# A nanobody on the strands of a CubicO group peptidase

The surface covered by this nanobody was a set of β-strands and adjoining loops, mixing hydrophobic and acidic side chains. It belonged to a CubicO group peptidase (beta-lactamase class C family) from Micromonosporaceae.

Target sequence: MSEDIRRAEYLVEAARRRFVQAGLPPAETALDPYAHGCMVHLDFAGDAEAGLTFTVTHRSDRIEVLDGADYSMSESELLEYLVMRARGTPPDQAFTARLLRA

Starting nanobody: QVQLVETGGGLVQAGGSLRLSCATSGFTFDPKYMGWYRQAPGKERELVASIIQNGRIMYADSVKGRFTISRDNAKNTISLEMNSLKPDDTAVYYCNIGKGLHSKGRNWGQGTQVTVSS

The two are predicted to dock like this:
């Protein structure tokens, strides 16, 4: 519970730093803790309808991402994905194919 | 552009049940995230239950096993069935729908009051 919140806060900060490094405007985020995890709602700047949700738990290093499809990502894959989405760049098909949940 | 109206609150004795509904009036009812939140006096708004696009449902620890969230796409509604209500469930209940957005500046409706007496 508090570990899940801390991990969610860590990922939000990592995303913020990555956006700064990429010259991107900051995303807005909100955290919703629930039983056995924490949801992060992330909205990209400049488009009130553009956003995604990801969930984390302290018991796994996989991050479940809902963005049209249901993905499972590592931290580094999530950060790369968020930057691609923020730029409006279509994700590489090989990259996204590896992320689809089985 | 989506407008949300919460209904179904009221006064109920502990152990009782209520069913909340959230009606949408926007053109697009294809949300990626649907959730119920509550806010008791002097407390921060907290997640109660959510459904995400793939059908996955999540509940706050405090309501798991007692509350059920559901969606009716034909009626453009989401509902929260609340059973075994406790005085601690007393709060204003809000729905929220979108692509995961509920950060600063997001519009919240007026909510529906649920009061559980002992």
């Amino acid at each position: 519970m508090s570990e899940d919140i801390r991990r969610a806060e860590y990922l939000v900060e990592a995303a913020r730093r990555r956006f700064v490094q990429a010259g991107l405007p900051p995303a807005e985020t909100a955290l919703d803790p629930y039983a056995h995890g924490c949801m992060v709602h992330l909205d990209f700047a400049g488009d009130a309808e553009a956003g995604l949700t990801f969930t984390v738990t302290h018991r796994s290093d996989r991050i479940e991402v809902l963005d049209g499809a249901d993905y499972s990502m590592s931290e580094s894959e999530l950060l790369e994905y968020l930057v691609m989405r923020a730029r409006g760049t279509p994700p590489d098909q090989a990259f996204t194919a590896r992320l689809l949940r089985a | 552009q989506v407008q949300l109206v919460e209904t179904g609150g009221g006064l109920v004795q502990a152990g009782g049940s209520l069913r909340l509904s959230c009606a949408t009036s926007g053109f697009t009812f294809d949300p990626k995230y649907m959730g119920w939140y509550r806010q008791a006096p002097g407390k921060e708004r907290e997640l109660v239950a959510s459904i995400i696009q793939n059908g996955r449902i999540m509940y706050a620890d405090s309501v798991k096993g007692r509350f059920t969230i559901s969606r009716d796409n034909a009626k453009n509604t989401i509902s929260l069935e609340m059973n075994s209500l406790k005085p601690d469930d007393t709060a204003v209940y809000y729905c929220n729908i979108g692509k995961g957005l509920h950060s600063k500046g997001r519009n919240w409706g007026q909510g529906t009051q649920v009061t559980v007496s002992s």

All structures and shifts in binding were computed, and none was checked by measurement. Numbering is sequential along each chain, with no antibody scheme.

At the start, Tyr33 in the binder's CDR1 lay against target Met39 and His41. CDR2 reached from target Tyr34 and Ala35 to Leu66 and Asp70, while framework Tyr37 and Leu47 met target Asp32. Each mutant was made from, and compared with, the baseline, meaning the best design so far.

## CDR3 and CDR2 along the strands

My read on Ser103Pro was no real difference in predicted affinity. In CDR3, serine had grazed target Glu28, Thr29, Ala30 and Asp43, whereas proline rested on target His41. The trade appeared even, and serine stayed.

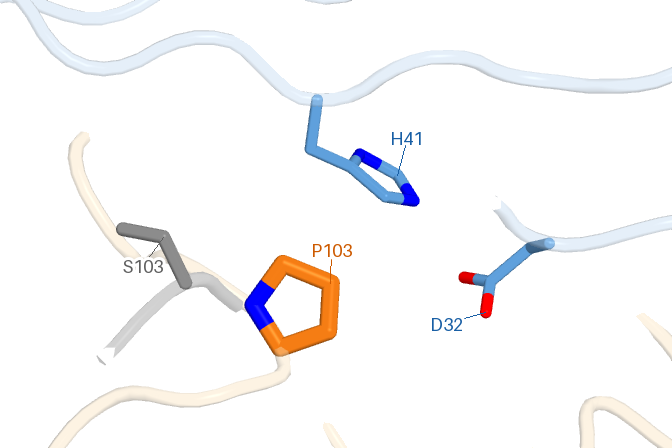
Ser103Pro near target Asp32 and His41, with the old binder laid onto the new pose (old side chain gray, new orange, target residues blue). Throughout, dashed lines are the polar contacts of just the one model drawn; the text goes by what most predictions agree on, which may be fewer bonds.

Gln53Val with Arg56Met was predicted to be highly detrimental to binding. In CDR2, Gln53 had only brushed target Leu66 and Gly68, but Arg56 had hydrogen-bonded to target Thr55. Losing that polar anchor was a plausible cause, though the mutant gave no reliable pose to inspect.

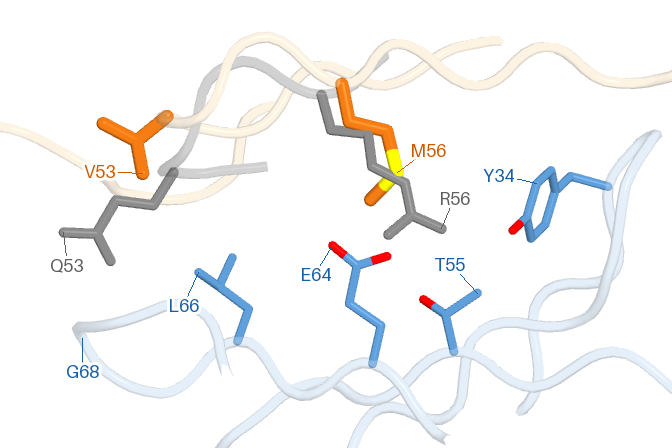
Arg56Met and Gln53Val beside target Tyr34, Thr55, Glu64, Leu66 and Gly68.

Judged against the baseline, Ile52Thr with Leu101Ile diminished modelled binding. Thr52 still met target Leu66, and Ile101 in CDR3 settled on target Glu28 and Thr29, whereas leucine had made only glancing contacts. The smaller, polar threonine may have suited Leu66 less well, but the changes were not separated.

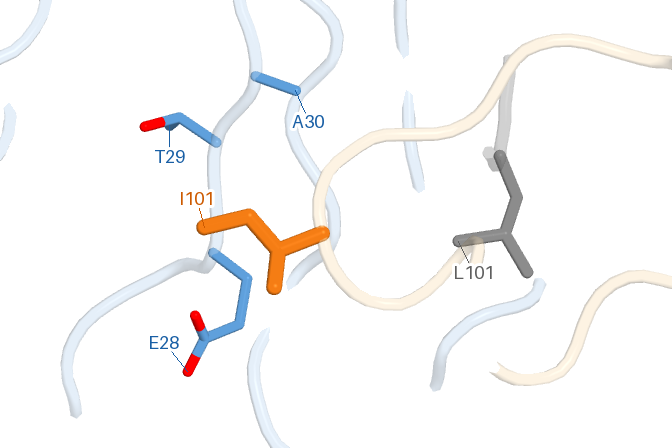
Leu101Ile near target Glu28, Thr29 and Ala30, with the old binder laid onto the new pose.

The computed effect of Ile52Met with Gln53Asn was neutral. Met52 kept target Leu66 and reached Thr53, while Asn53 remained peripheral. Binder Lys32 gained a salt bridge to target Asp67, and binder His102 met target Glu28, yet these additions brought no advantage and the baseline stood.

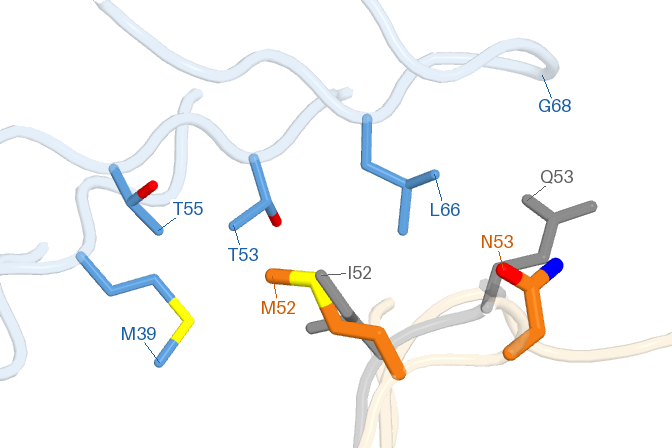
Ile52Met and Gln53Asn among target Met39, Thr53, Thr55, Leu66 and Gly68.

Lys104Ala was modelled as a severe impairment. This CDR3 lysine had merely skimmed target Glu28, yet without it the binder could not be placed reliably. That contact did not explain the loss, although a positive charge might have helped near so acidic a surface.

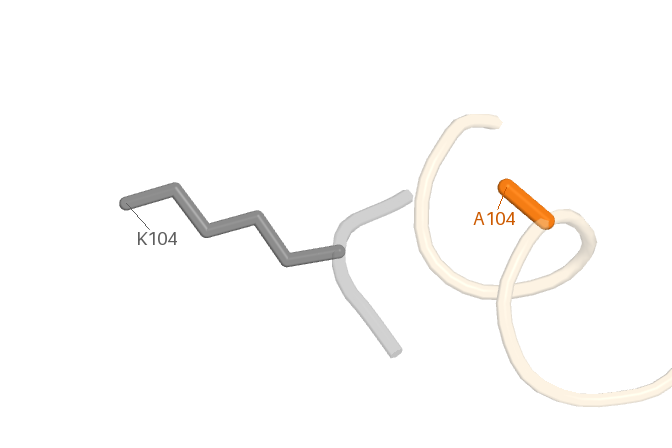
Lys104Ala laid onto the earlier design's pose, with no target residue close enough to draw.

## CDR1 and its neighbouring loops

I read Lys32Tyr as a gain in predicted affinity. The CDR1 lysine had hardly reached target Leu66. Tyrosine lay against target Leu52, Leu66, Asp67 and Gly68, hydrogen-bonding to Asp67 and the Gly68 backbone. A ring tipped with a hydroxyl seemed well suited to this hydrophobic patch with its polar rim. The pose shifted, bringing binder Leu101 onto target Glu28, Thr29 and Ala30 and taking binder Tyr33 off target Met39. This mutant became the baseline.

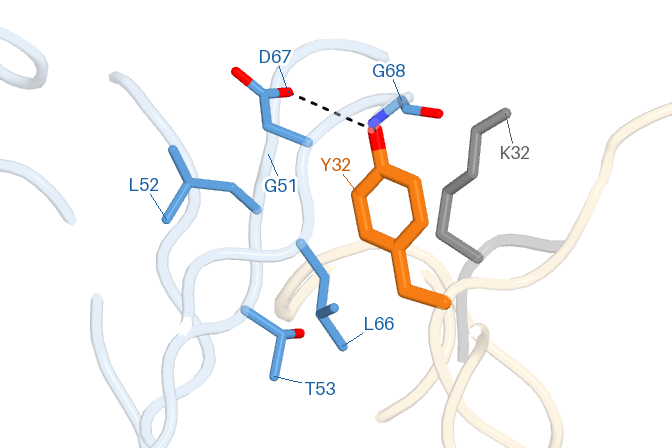
Lys32Tyr with target Gly51, Leu52, Thr53, Leu66, Asp67 and Gly68.

Relative to that baseline, Tyr33Arg was expected to weaken binding. Arginine still leaned on target His41, but neighbouring Tyr32 lost its packing on target Leu52 and Leu66 and its hydrogen bond to Asp67. The Tyr33 ring may therefore have helped seat its neighbour.

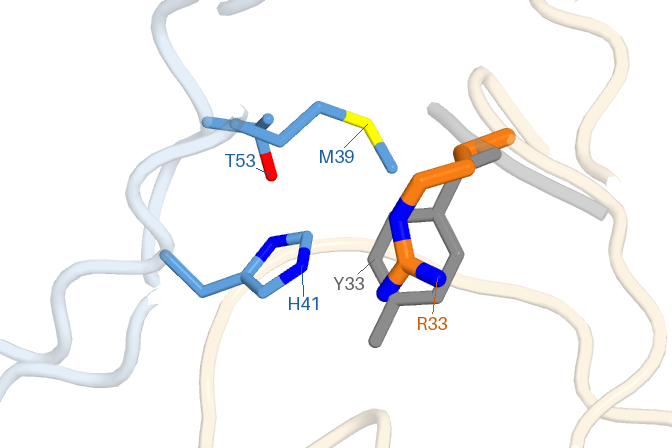
Tyr33Arg beside target Met39, His41 and Thr53.

Against the baseline, Tyr33Ser with Ile52Leu greatly diminished predicted binding, leaving no dependable pose. The original residues had covered target His41 and Leu66, respectively. Serine was perhaps too small to replace the ring, though the pair could not establish that.

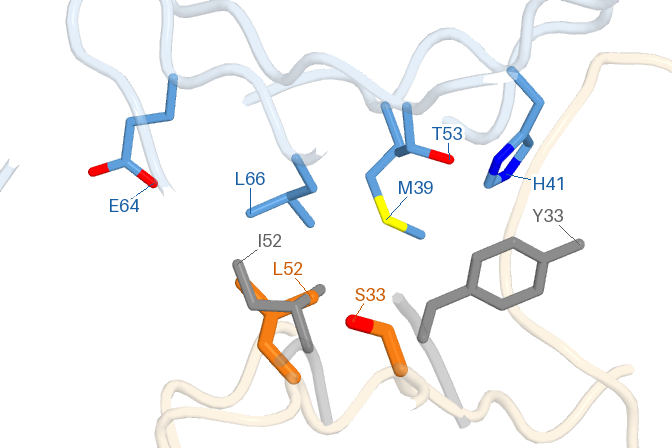
Tyr33Ser and Ile52Leu laid onto the earlier pose, near target Met39, His41, Thr53, Glu64 and Leu66.

For Asn54Ile with Lys104Arg, the computed effect was strongly unfavorable. Arg104 formed a salt bridge with target Asp32 and touched His41, where lysine had held no stable contact. However, Ile54 put a nonpolar group against target Asp70 in place of a hydrogen bond, and binder Arg56 lost its bond to target Thr55. These polar losses probably outweighed the new bridge.

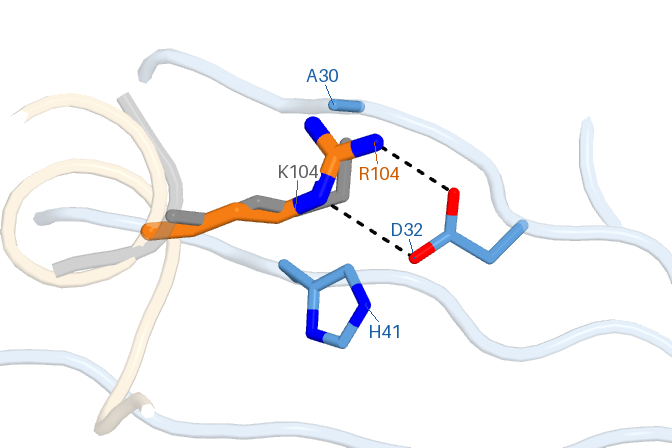
Lys104Arg near target Ala30, Asp32 and His41.

Tyr33Asn with Ile52Met came out as a large predicted impairment. Tyr33 had rested on target His41 and Ile52 on target Leu66, but the mutant had no trustworthy pose. Met52 had been tolerated in an earlier pair, which cast suspicion on the lost ring without proving it.

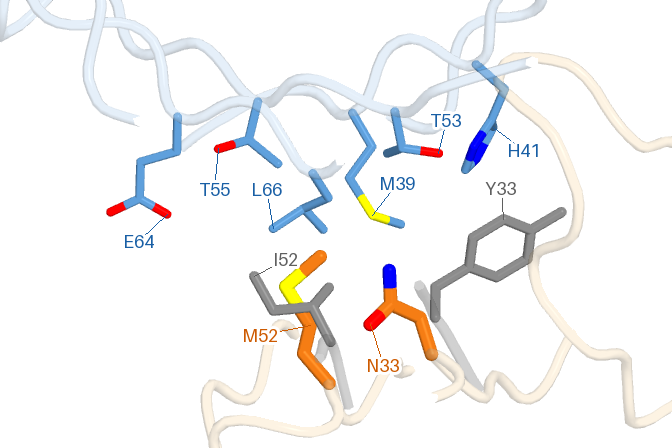
Ile52Met and Tyr33Asn laid onto the earlier pose, near target Met39, His41, Thr53 and Leu66.

My read on Gln53Asn with Gly100Phe was a steep loss in predicted affinity. Gln53 had by now been hydrogen-bonded to the target Gly68 backbone, and CDR3 Gly100 had skimmed the strands around target His41 and Leu52. Neither replacement held a contact. The pose moved, and although binder His102 bonded to target Asp43, Tyr32 came off target Leu66 and Asp67. There may have been no room for a ring at position 100.

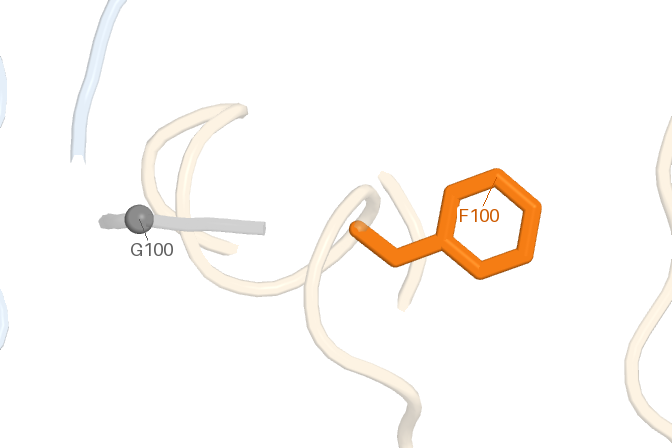
Gly100Phe, with the old binder laid onto the new pose and no target residue close enough to draw.

## CDR2 and the periphery of the site

Arg56Ile with Tyr59Phe was predicted to be detrimental to binding. Phe59 preserved the main-chain hydrogen bond to target Ala35, which needed no hydroxyl. Ile56 gave up arginine's hydrogen bond to target Thr55 and salt bridge to Glu64. Removing a like charge from beside target Arg101 apparently did not compensate.

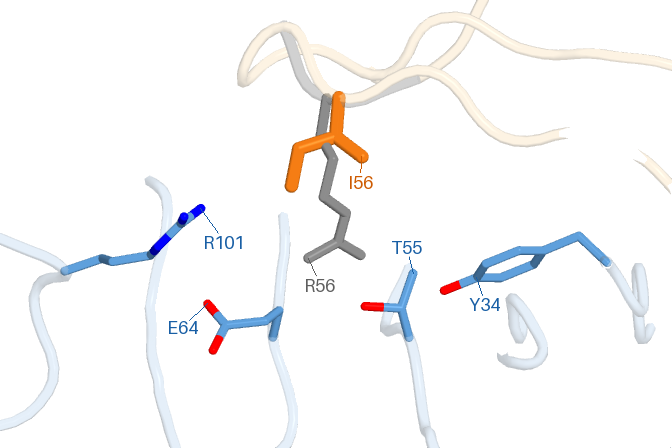
Arg56Ile with target Tyr34, Thr55, Glu64 and Arg101.

Judged against the baseline, Asp30Asn with Met58Leu improved modelled binding, and both were carried forward. Position 30 in CDR1 made no lasting contact either way, and Leu58 covered target Tyr34 and Met39 as methionine had. The contacts left the gain unexplained; less negative charge or a less flexible hydrophobic side chain could have contributed.

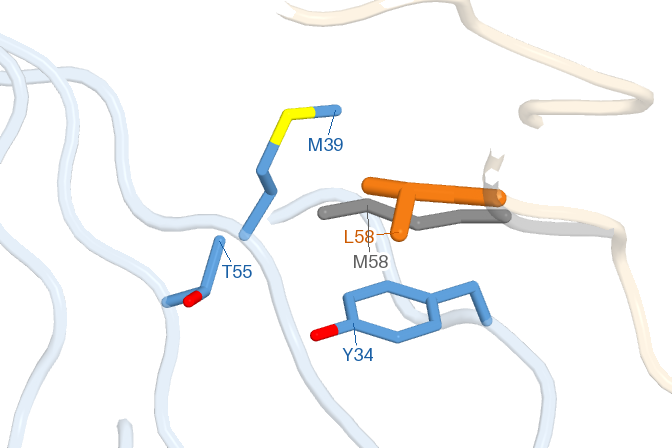
Met58Leu beside target Tyr34, Met39 and Thr55.

The predicted effect of Ile52Leu with Gln53Ser was favorable, and this mutant became the baseline. Leu52 stayed on target Leu66, while Ser53 surrendered glutamine's packing there and its bond to the Gly68 backbone. Binder Asn54 gained contact with Leu66 and lost a hydrogen bond to target Glu64. The loop may simply have settled better, with neither change creditable alone.

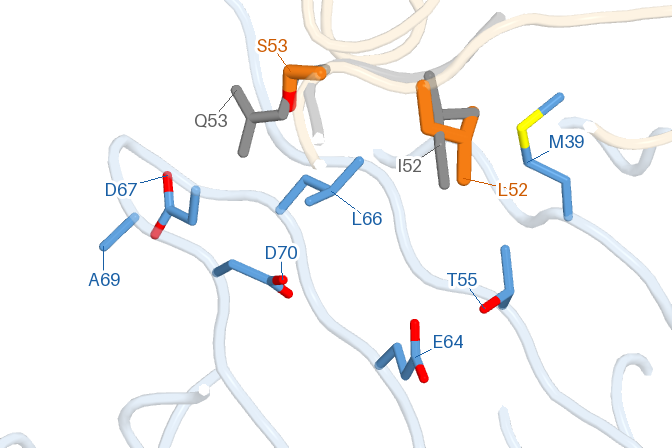
Ile52Leu and Gln53Ser among target Met39, Thr55, Glu64, Leu66, Asp67 and Asp70.

Leu58Gly with Lys99Val was modelled as a severe impairment, without a credible pose. Glycine removed the side chain covering target Tyr34 and Met39, and valine shortened the CDR3 residue that had reached target Ala50. Either loss of packing could have mattered.

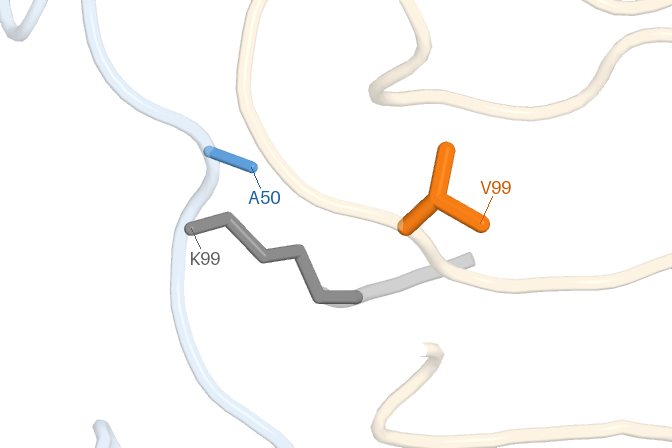
Lys99Val laid onto the earlier pose, near target Ala50.

I read Arg56Ile with Lys99Tyr as a large loss in predicted affinity. Arg56 had bonded to target Tyr34 and Thr55 and paired with Glu64, and Lys99 had lain on target Ala50. Neither replacement engaged the target. In the shifted pose, binder Leu47 found target Met39, but Tyr32 left target Thr53 and Leu101 left target Glu28 and Ala30. Arginine's polar network again looked hard to replace.

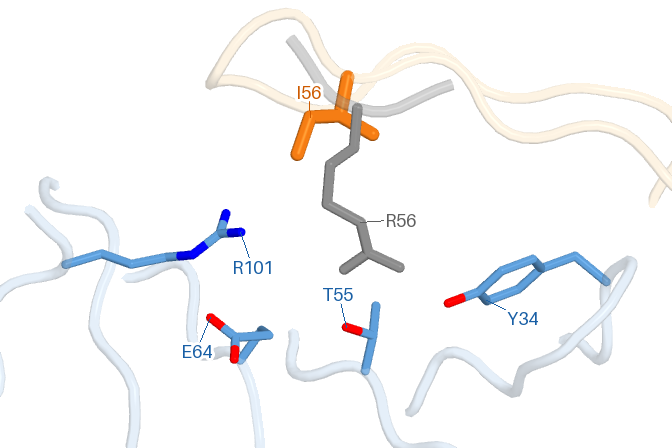
Arg56Ile near target Tyr34, Thr55, Glu64 and Arg101.

## The packing faces of CDR1 and CDR3

Tyr33Asn alone was expected to be detrimental to binding. Asparagine exchanged packing on target His41 for a hydrogen bond to Thr53, and binder Asn54 regained its bond to target Glu64. Meanwhile Tyr32 lost its hold on target Leu52, Thr53 and Leu66. As with arginine here, removing the ring seemed to unseat the neighbour.

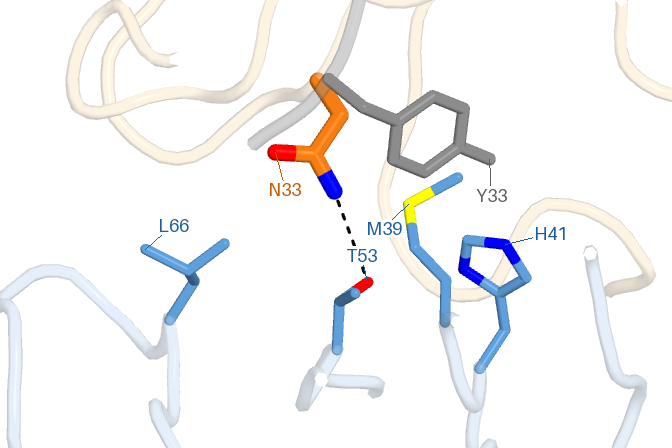
Tyr33Asn with target Met39, His41, Thr53 and Leu66.

Against the baseline, Tyr32Leu with Leu101Phe left computed binding about the same and was not kept. Leu32 retained target Leu52, Thr53 and Leu66 but not Asp67 or Gly68. Phe101 reproduced leucine's contacts, including its backbone bond to target Asp43, and binder Lys99 gained a bond to the target Glu49 backbone. Hydrophobic coverage may have been the main job of position 32, unless the other differences masked a loss.

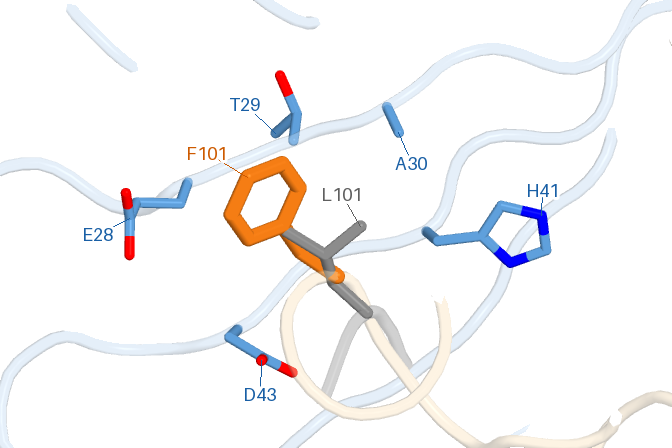
Leu101Phe beside target Glu28, Thr29, Ala30, His41 and Asp43.

## The whole interface

The best design carried Asp30Asn, Lys32Tyr, Ile52Leu, Gln53Ser and Met58Leu. It was predicted to bind far better than the start, with a confidently modelled interface.

Final nanobody: QVQLVETGGGLVQAGGSLRLSCATSGFTFNPYYMGWYRQAPGKERELVASILSNGRILYADSVKGRFTISRDNAKNTISLEMNSLKPDDTAVYYCNIGKGLHSKGRNWGQGTQVTVSS

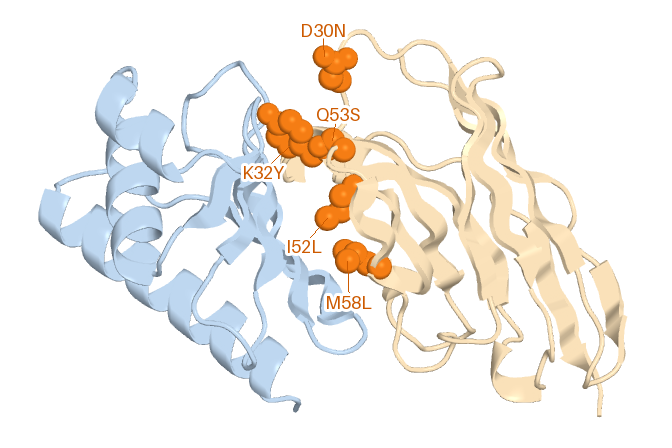
The final complex, with the target pale blue, the binder pale orange and side chains differing from the start as orange spheres.

The predictions favored a sizeable hydrophobic side chain at binder position 32, over target Leu52 and Leu66, with Tyr33 beside it on target His41. Lys32Tyr was the only gain traced to a single change. In CDR2 they favored leucine at 52 against target Leu66 and at 58 against target Tyr34 and Met39. Between these sat the polar anchors, Asn54 for target Asp70 and Arg56 for target Tyr34, Thr55 and Glu64.

In CDR3, leucine or phenylalanine at 101 covered target Glu28 to Ala30, and Lys99 reached target Ala50. Lys104 ended up paired with target Asp32, which framework Tyr37 and Leu47 still held.

The predictions disfavored replacing Tyr33 with a small polar or charged residue, or cutting Lys104 back to alanine. On the less certain evidence of paired changes, they also disfavored nonpolar residues at 54 or 56, glycine at 58 and bulk at 100. New contacts did not improve predicted binding when they came at the cost of the packing at position 32 or the bonds made by Arg56.